Client: The target is the flagellar FliJ protein from a Betaproteobacteria bacterium.

Target sequence: MKPRSCWSVLAKKAKDEEEVAQTAAARARNKVLELQQSRQRMSDLLDDYKQRALAAQSQLQTMAQATNSRQFLLQLQSLVDRVDADLKVALRELEQAKAMLLQATHQRMKMETMQEKDLEAVQKWERQRDQKEMDSLGLTLYNLKA

Starting minibinder: SPEDLRSMSIAEFERRFRDNGEEMERALQDFARRSGDIVELLVRLLINAFRSGTIDLEELARLFLMFVPD

Predicted starting complex, target first:
């Protein structure tokens, strides 16, 4: 009696799919981390230039300088808003990738359990067959001596 | 090259900009196009602010290098 190749194939397929899901989750996590770093750097930049703009207002400045400074701050705020939107999407994608990985892990464990049960059944059958053959050989040798 | 821009010191950035500002602006824009939409928007914003006098060359260098990933 041989192990059923279907469980070995299904277990390998489930392991391969789990590895694909692990890679996808890692990529999604890295994207979130990159966006979080960009968001923090841009927020710090925005805060810095808000303070500089306030200081410049307490000193003499031209209308052109004030207009340029205000446009710069508006553009920075727009960029922060863009990064926030991208981060929300990346966080949803990370949660989806984590859910897919959890499903793939459960499937792999299920298929490996079935493979283990099949192997144990085959090994038990082989031990029982070998014992019967040894009992039969011993009886034959005994009869020949006799 | 993009790897040269990532490792550049502020002093080296300023020197290259003084030597050939138009070439350096093109290099920054080319780097930004290869680095993604958010970096491209940031680099355009910084170059425009520099051209208008809102930030100076040292600020341009510092801010660009702040957002270049390791």
């Amino acid at each position: 009696m041989k192990p059923r190749s279907c469980w070995s194939v299904l277990a390998k397929k489930a392991k391969d799919e789990e590895e694909v899901a692990q890679t996808a989750a890692a990529r999604a996590r890295n994207k979130v981390l990159e966006l979080q770093q960009s968001r923090q750097r841009m927020s710090d930049l925005l805060d810095d230039y808000k303070q500089r703009a306030l200081a410049a207002q307490s000193q003499l400045q031209t209308m052109a300088q004030a207009t340029n400074s205000r446009q710069f701050l508006l553009q920075l705020q727009s960029l922060v808003d863009r990064v926030d939107a991208d981060l929300k999407v990346a966080l949803r994608e990370l949660e989806q990738a984590k859910a897919m990985l959890l499903q793939a892990t459960h499937q792999r464990m299920k298929m490996e359990t079935m493979q283990e049960k099949d192997l144990e059944a085959v090994q038990k059958w082989e031990r029982q067959r070998d014992q019967k053959e040894m009992d039969s050989l011993g009886l034959t040798l005994y009869n020949l001596k006799a | 090259s993009p790897e040269d821009l990532r490792s550049m010191s502020i002093a080296e950035f300023e020197r290259r900009f003084r030597d050939n500002g138009e070439e350096m602006e093109r290099a920054l824009q080319d780097f930004a196009r290869r680095s993604g939409d958010i970096v491209e928007l940031l680099v355009r914003l910084l170059i425009n602010a520099f051209r208008s006098g809102t930030i100076d060359l040292e600020e341009l260098a510092r801010l660009f290098l702040m957002f270049v990933p390791d």

Every structure here, and every verdict on whether binding rises, falls or holds, is computed rather than measured.

The first trial combines T54R, E59F, M66Y and F67E in the binder. What happens?

Consultant: It is predicted to bind far worse, and its placement on the target becomes unreliable. Originally, binder Thr54 rests on target Phe72, binder Glu59 hydrogen-bonds to target Tyr49 and pairs with Arg52, and binder Phe67 covers target Arg41, Met42 and Leu45. Binder Met66 only grazes that arginine. Losing a salt bridge while putting charges against nonpolar surfaces could explain the drop, but no replacement can be singled out. The starting design remains the template for the next trial.

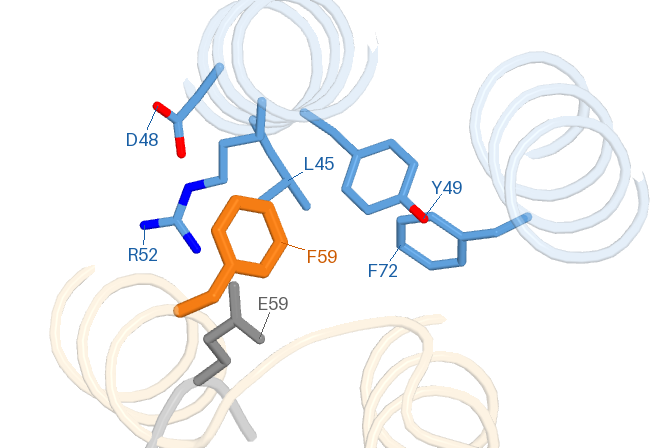
E59F near target Tyr49 and Arg52, with the old side chain gray, the new one orange and target residues blue. Throughout, dashed lines are the polar contacts of just the one model drawn; some don't hold up in repeat predictions, and the text doesn't count them.

Client: How does S52Q fare?

Consultant: It is predicted to be tolerated, ranking about level with the template, which stays. Binder Ser52, in helix 3, hydrogen-bonds to target Asn68 through a backbone interaction. Glutamine keeps that bond and also leans against Asn68, with no evident benefit.

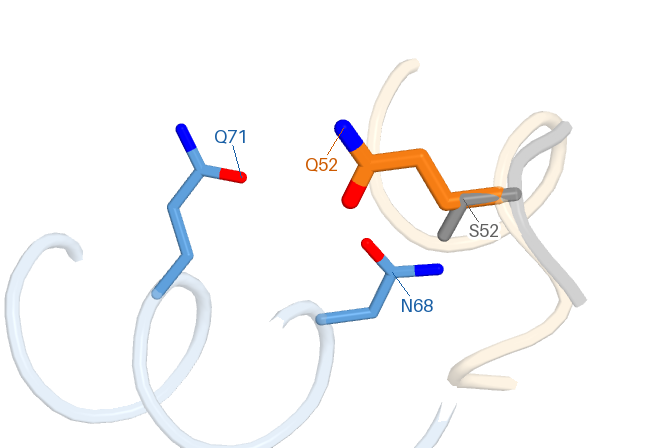
S52Q beside target Asn68 and Gln71.

Client: What about L45S?

Consultant: Computed binding hardly moves, and the template is unchanged. Binder Leu45, in helix 3, sits against target Phe72, Gln75 and Leu76. Serine touches only Gln75, but hydrogen-bonds to it. Elsewhere, binder Ile55 reaches target Phe72, and binder Ser52 loses its bond to target Asn68. The new contacts may offset the lost ones.

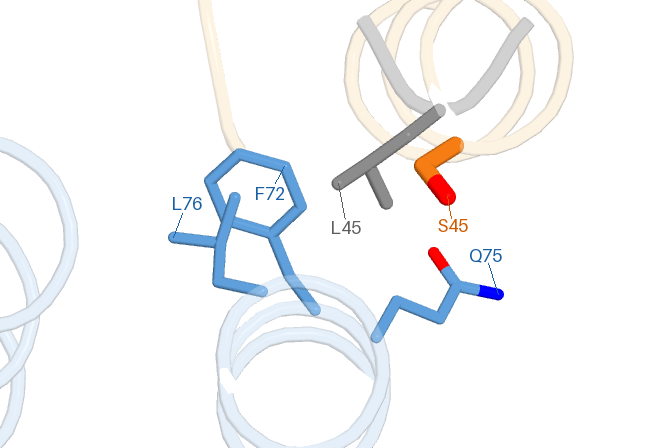
L45S with target Phe72, Gln75 and Leu76.

Client: And E14V, I38F and L45I together?

Consultant: This design ranks higher and becomes the template. In binder helix 3, Phe38 keeps the isoleucine's contacts with target Met42 and Val83 and adds Leu79. Binder Ile45 holds on to target Phe72 and Gln75, trading Leu76 for Leu79. Binder position 14 makes no lasting contact either way. Binder Ile55 and Met66 gain contacts, while binder Leu42 and Ser52 lose some. A better fit around the target's hydrophobic Leu79 is plausible, but the credit belongs to the set.

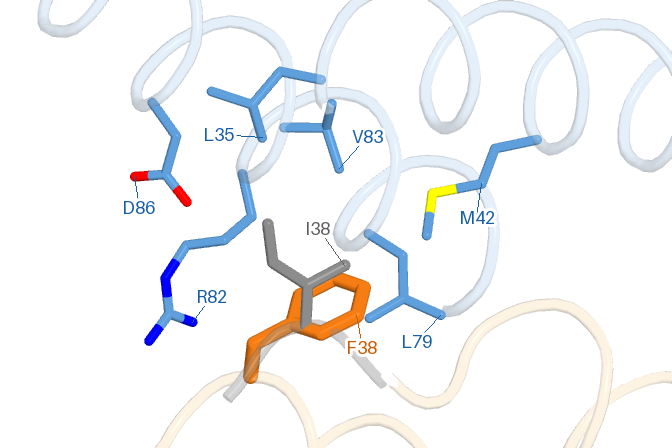
I38F among target Met42, Leu79 and Val83.

Client: What does F67A do?

Consultant: It is predicted to bind far more tightly, so it is carried into the template. Binder Phe67, in helix 4, lies across target Arg41, Met42 and Leu45. With alanine, that packing gives way to a backbone hydrogen bond to Arg41. Meanwhile, binder Phe38 leaves target Met42 and picks up Leu35, Arg82 and Asp86, and binder Ile45 and Ile55 lose target Leu79 and Tyr49, respectively. My inference is that the bulky ring keeps the binder from settling into a better position. A side chain can touch the target extensively and still be in the way.

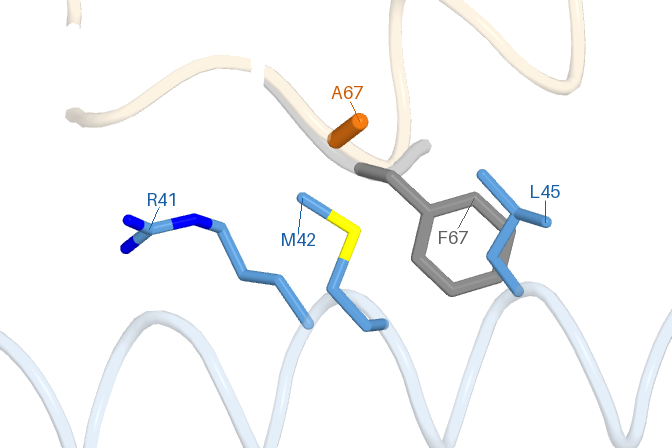
F67A near target Arg41, Met42 and Leu45, with the old binder laid onto the new pose.

Client: Does D30E change anything?

Consultant: The ranking is essentially the same, and the template stands. Binder position 30, in helix 2, has no persistent target contact as aspartate or glutamate, so lengthening the acid presumably offers the target nothing.

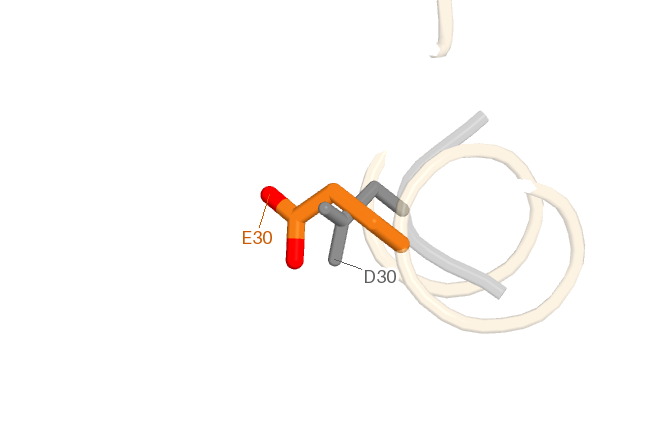
D30E, with no target residue close enough to be drawn.

Client: How about P69S?

Consultant: It is predicted to be tolerated, with no clear gain, and is not adopted here. Binder Pro69, in the tail after helix 4, rests against target Arg41. Serine makes a backbone hydrogen bond to that arginine instead, as does neighboring binder Val68. Removing proline frees the backbone, but the new bonds may merely compensate for the lost packing and rigidity.

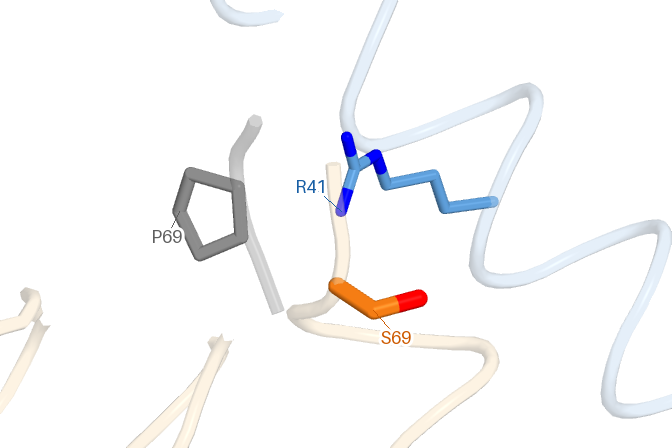
P69S beside target Arg41, with the old binder laid onto the new pose.

Client: What comes of S7R?

Consultant: Computed binding holds steady, leaving the template as it is. Binder position 7 lies in an early loop, where neither serine nor arginine engages the target. The added charge apparently finds no partner there.

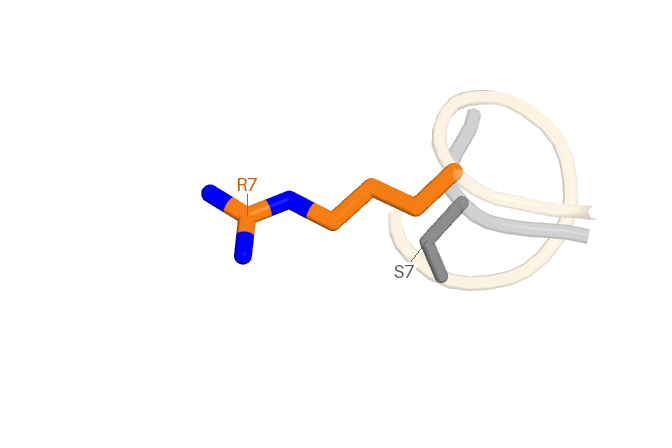
S7R, with no target residue near enough to show.

Client: And Q29R?

Consultant: It ranks alongside the template and is not kept. Binder position 29, in helix 2, makes no stable target contact before or after, which probably explains why the charge matters so little.

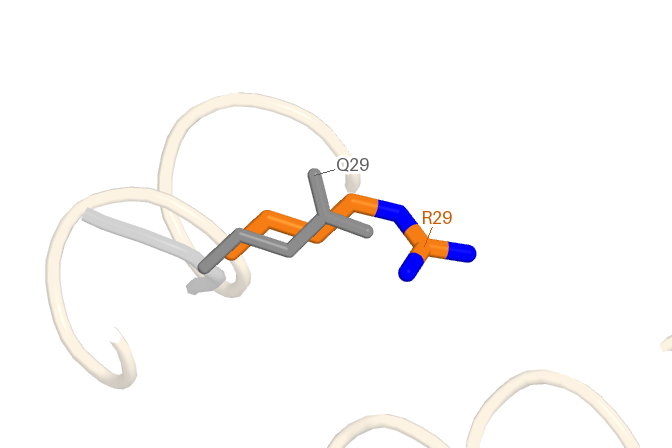
Q29R, with no target residue within drawing range.

Client: What if F38I restores the original isoleucine?

Consultant: It is predicted to bind about equally well, and the template keeps phenylalanine. Binder Ile38 retains target Leu79, Arg82 and Val83 but lacks the ring's contacts with Leu35 and Asp86. Alongside this, binder Asp37 forms a salt bridge with target Arg82, and binder Ala67 meets target Met42. In this background, either hydrophobic side chain seems sufficient, which cautions against crediting the earlier gain to I38F alone.

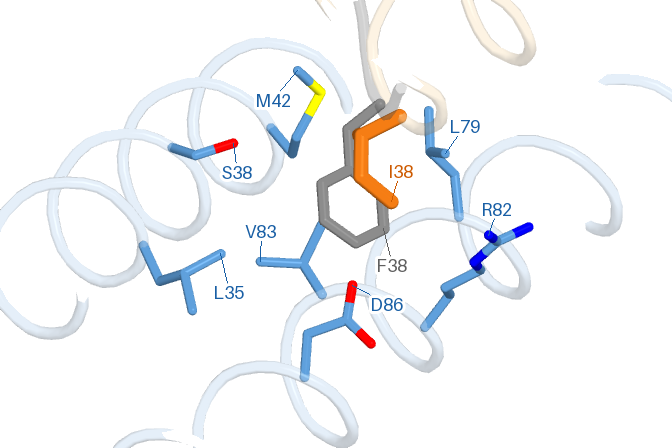
F38I with target Leu35, Leu79, Arg82, Val83 and Asp86.

Client: How do L42N, L46Q, T54I and I55L do as a set?

Consultant: They are predicted to be severely damaging and are dropped. No dependable bound arrangement emerges, so only the old contacts can guide us. Binder Leu42 nestles against target Met42, Leu45 and Leu79. Binder Leu46, Thr54 and Ile55 gather around target Phe72, with the threonine also touching target Asn68. Putting polar amides in place of leucines on this greasy surface is a likely cost, though the loop replacements at 54 and 55 may contribute.

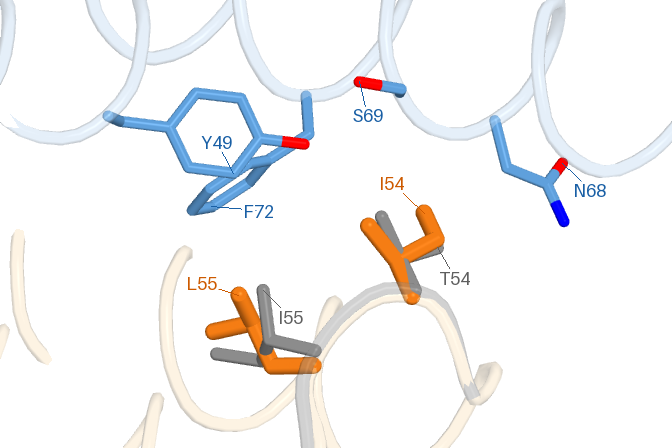
T54I and I55L near target Asn68 and Phe72, with the variant laid onto the earlier design's pose.

Client: What about L42M by itself?

Consultant: Computed binding stays about level, so the template retains leucine. The binder's methionine preserves the contacts with target Met42, Leu45 and Leu79 and extends to Leu76, while binder Phe38 regains target Met42. A flexible nonpolar side chain seems to suit this patch as well as leucine does, without profiting from its reach.

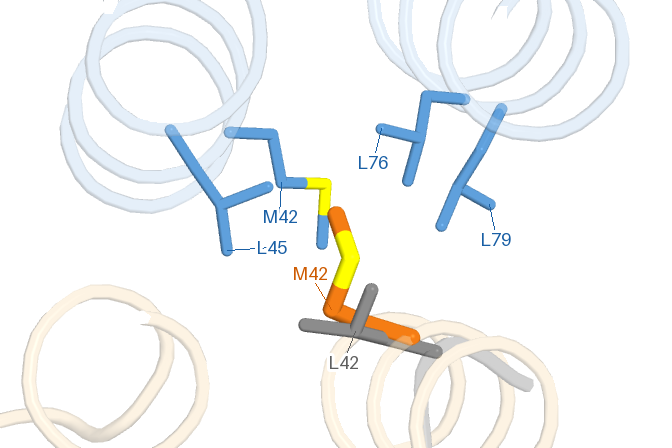
L42M among target Met42, Leu45, Leu76 and Leu79.

Client: What happens with A49R, I55K and A67D?

Consultant: The design ranks far lower, with no trustworthy model of the complex, and the template stays. Binder Ala49 and Ile55 both contact target Phe72, and binder Ala67 has its backbone bond to target Arg41. Long, charged side chains may crowd the aromatic ring and be costly to shield from water. Aspartate could in principle pair with Arg41, but its own effect cannot be separated here.

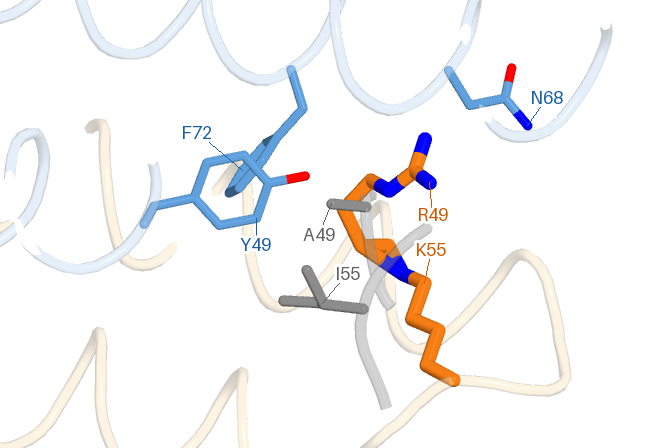
A49R and I55K near target Tyr49, Asn68 and Phe72, with the variant laid onto the earlier design's pose.

Client: And L63V?

Consultant: Computed binding goes down sharply, so leucine stays. From helix 4, binder Leu63 spans target Leu45, Tyr49 and Phe72, whereas the shorter valine reaches only Leu45. Binder Phe38 also loses target Leu35, Arg82 and Asp86. Binder Ile45 gains target Leu79, and binder Glu59 pairs with target Arg52, but these do not make up the difference. Leucine's length appears necessary to fill the space by the aromatic rings and seat the whole binder. Valine's poorer fit in helices may add to the cost.

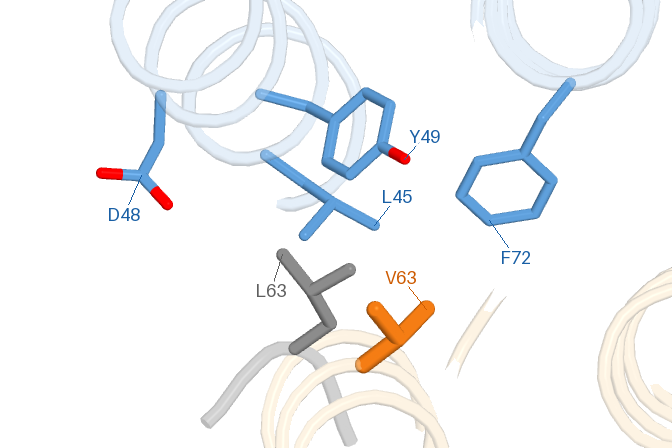
L63V with target Leu45, Tyr49 and Phe72.

Client: How does the combination of L41A, L46F, R62K and A67I fare?

Consultant: It is predicted to bind much more weakly and is set aside. Binder Leu41 lies against target Leu79, while alanine only brushes Leu79 and Arg82. Binder position 46 switches from target Phe72 to Leu45. Binder Arg62 rests against target Arg52 despite their like charges, and lysine makes no lasting contact. Binder Ile67 loses the backbone bond to target Arg41. The distant changes at binder Phe38, Ile45 and Glu59 match those with L63V, suggesting a similar shift in seating. Renewed bulk at 67 is one suspect among several.

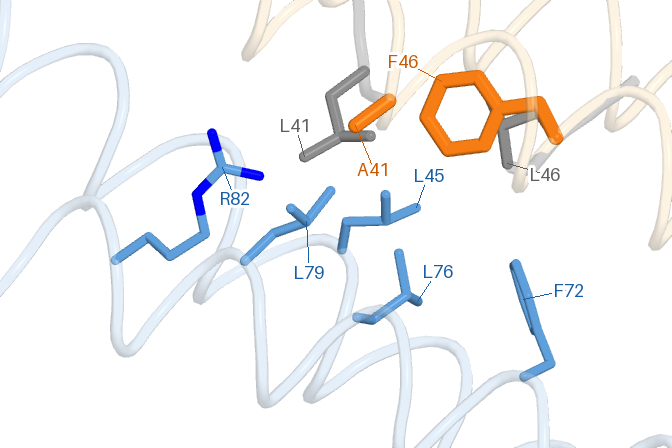
L46F and L41A with target Leu45, Phe72, Leu79 and Arg82.

Client: What do S9T, D37K, V39I and P69S do together?

Consultant: The set is predicted to be advantageous and becomes the template. Binder Asp37, in helix 3, has no stable partner in the preceding template, whereas lysine forms a salt bridge with target Asp86. Binder Ser69 again swaps proline's packing for a backbone bond to target Arg41, and binder Ala67 gains target Met42. Binder position 9 stays out of contact, and position 39 only skims target Met42 either way. Since P69S alone is neutral, the new charge pair is an attractive explanation, but no trial isolates D37K.

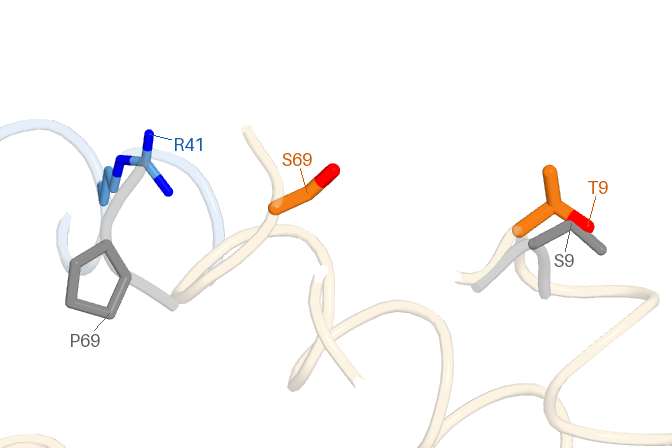
P69S and S9T, with target Arg41 drawn and the old binder laid onto the new pose.

Client: And I45V, L46K and A49M?

Consultant: This variant ranks far below the template, and its position on the target is uncertain. All three original binder residues contact target Phe72 from helix 3, with Ile45 also meeting target Gln75 and Leu79. Burying lysine or squeezing methionine into alanine's space could disrupt this cluster. Position 45 accepts serine in an earlier background, which makes valine a less obvious culprit, though it is not cleared.

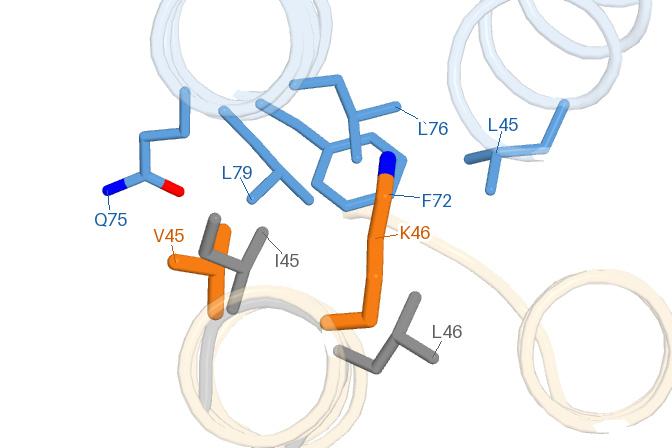
I45V and L46K near target Phe72, Gln75 and Leu79, with the variant laid onto the earlier design's pose.

Client: Which design is best overall?

Consultant: The template carrying S9T, E14V, D37K, I38F, V39I, L45I, F67A and P69S. It is predicted to bind far better than the starting design, and its interface is modelled with confidence.

Its sequence is: SPEDLRSMTIAEFVRRFRDNGEEMERALQDFARRSGKFIELLVRILINAFRSGTIDLEELARLFLMAVSD

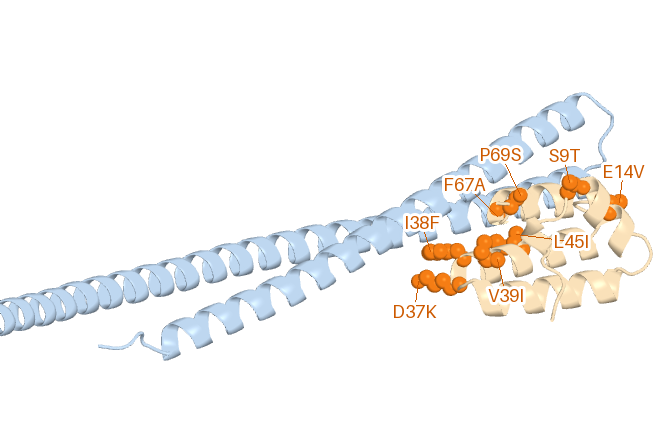
The whole final complex, with the target pale blue, the binder pale orange and the side chains that differ from the start as orange spheres.

Client: So what does this target want from a binder?

Consultant: The predictions favor a largely nonpolar face on binder helices 3 and 4, covering target Met42, Leu45, Tyr49, Phe72, Leu79 and Val83. The clearest preferences are leucine over valine at binder position 63 and alanine over phenylalanine at 67, where the backbone bonds to target Arg41. Binder position 38 takes phenylalanine or isoleucine, 42 takes leucine or methionine, and 45 appears more forgiving.

From grouped replacements, and so less certainly, they favor keeping binder Leu41 against target Leu79, and binder Leu46, Ala49, Thr54 and Ile55 around target Phe72. At the edges, the best design pairs binder Lys37 with target Asp86 and binder Arg62 with target Asp48.

They argue against shortening 63, adding bulk at 67, and placing charged or strongly polar side chains at binder positions 42, 46, 49 and 55. The replacements at 7, 29 and 30, which make no lasting target contact, bring no predicted gain.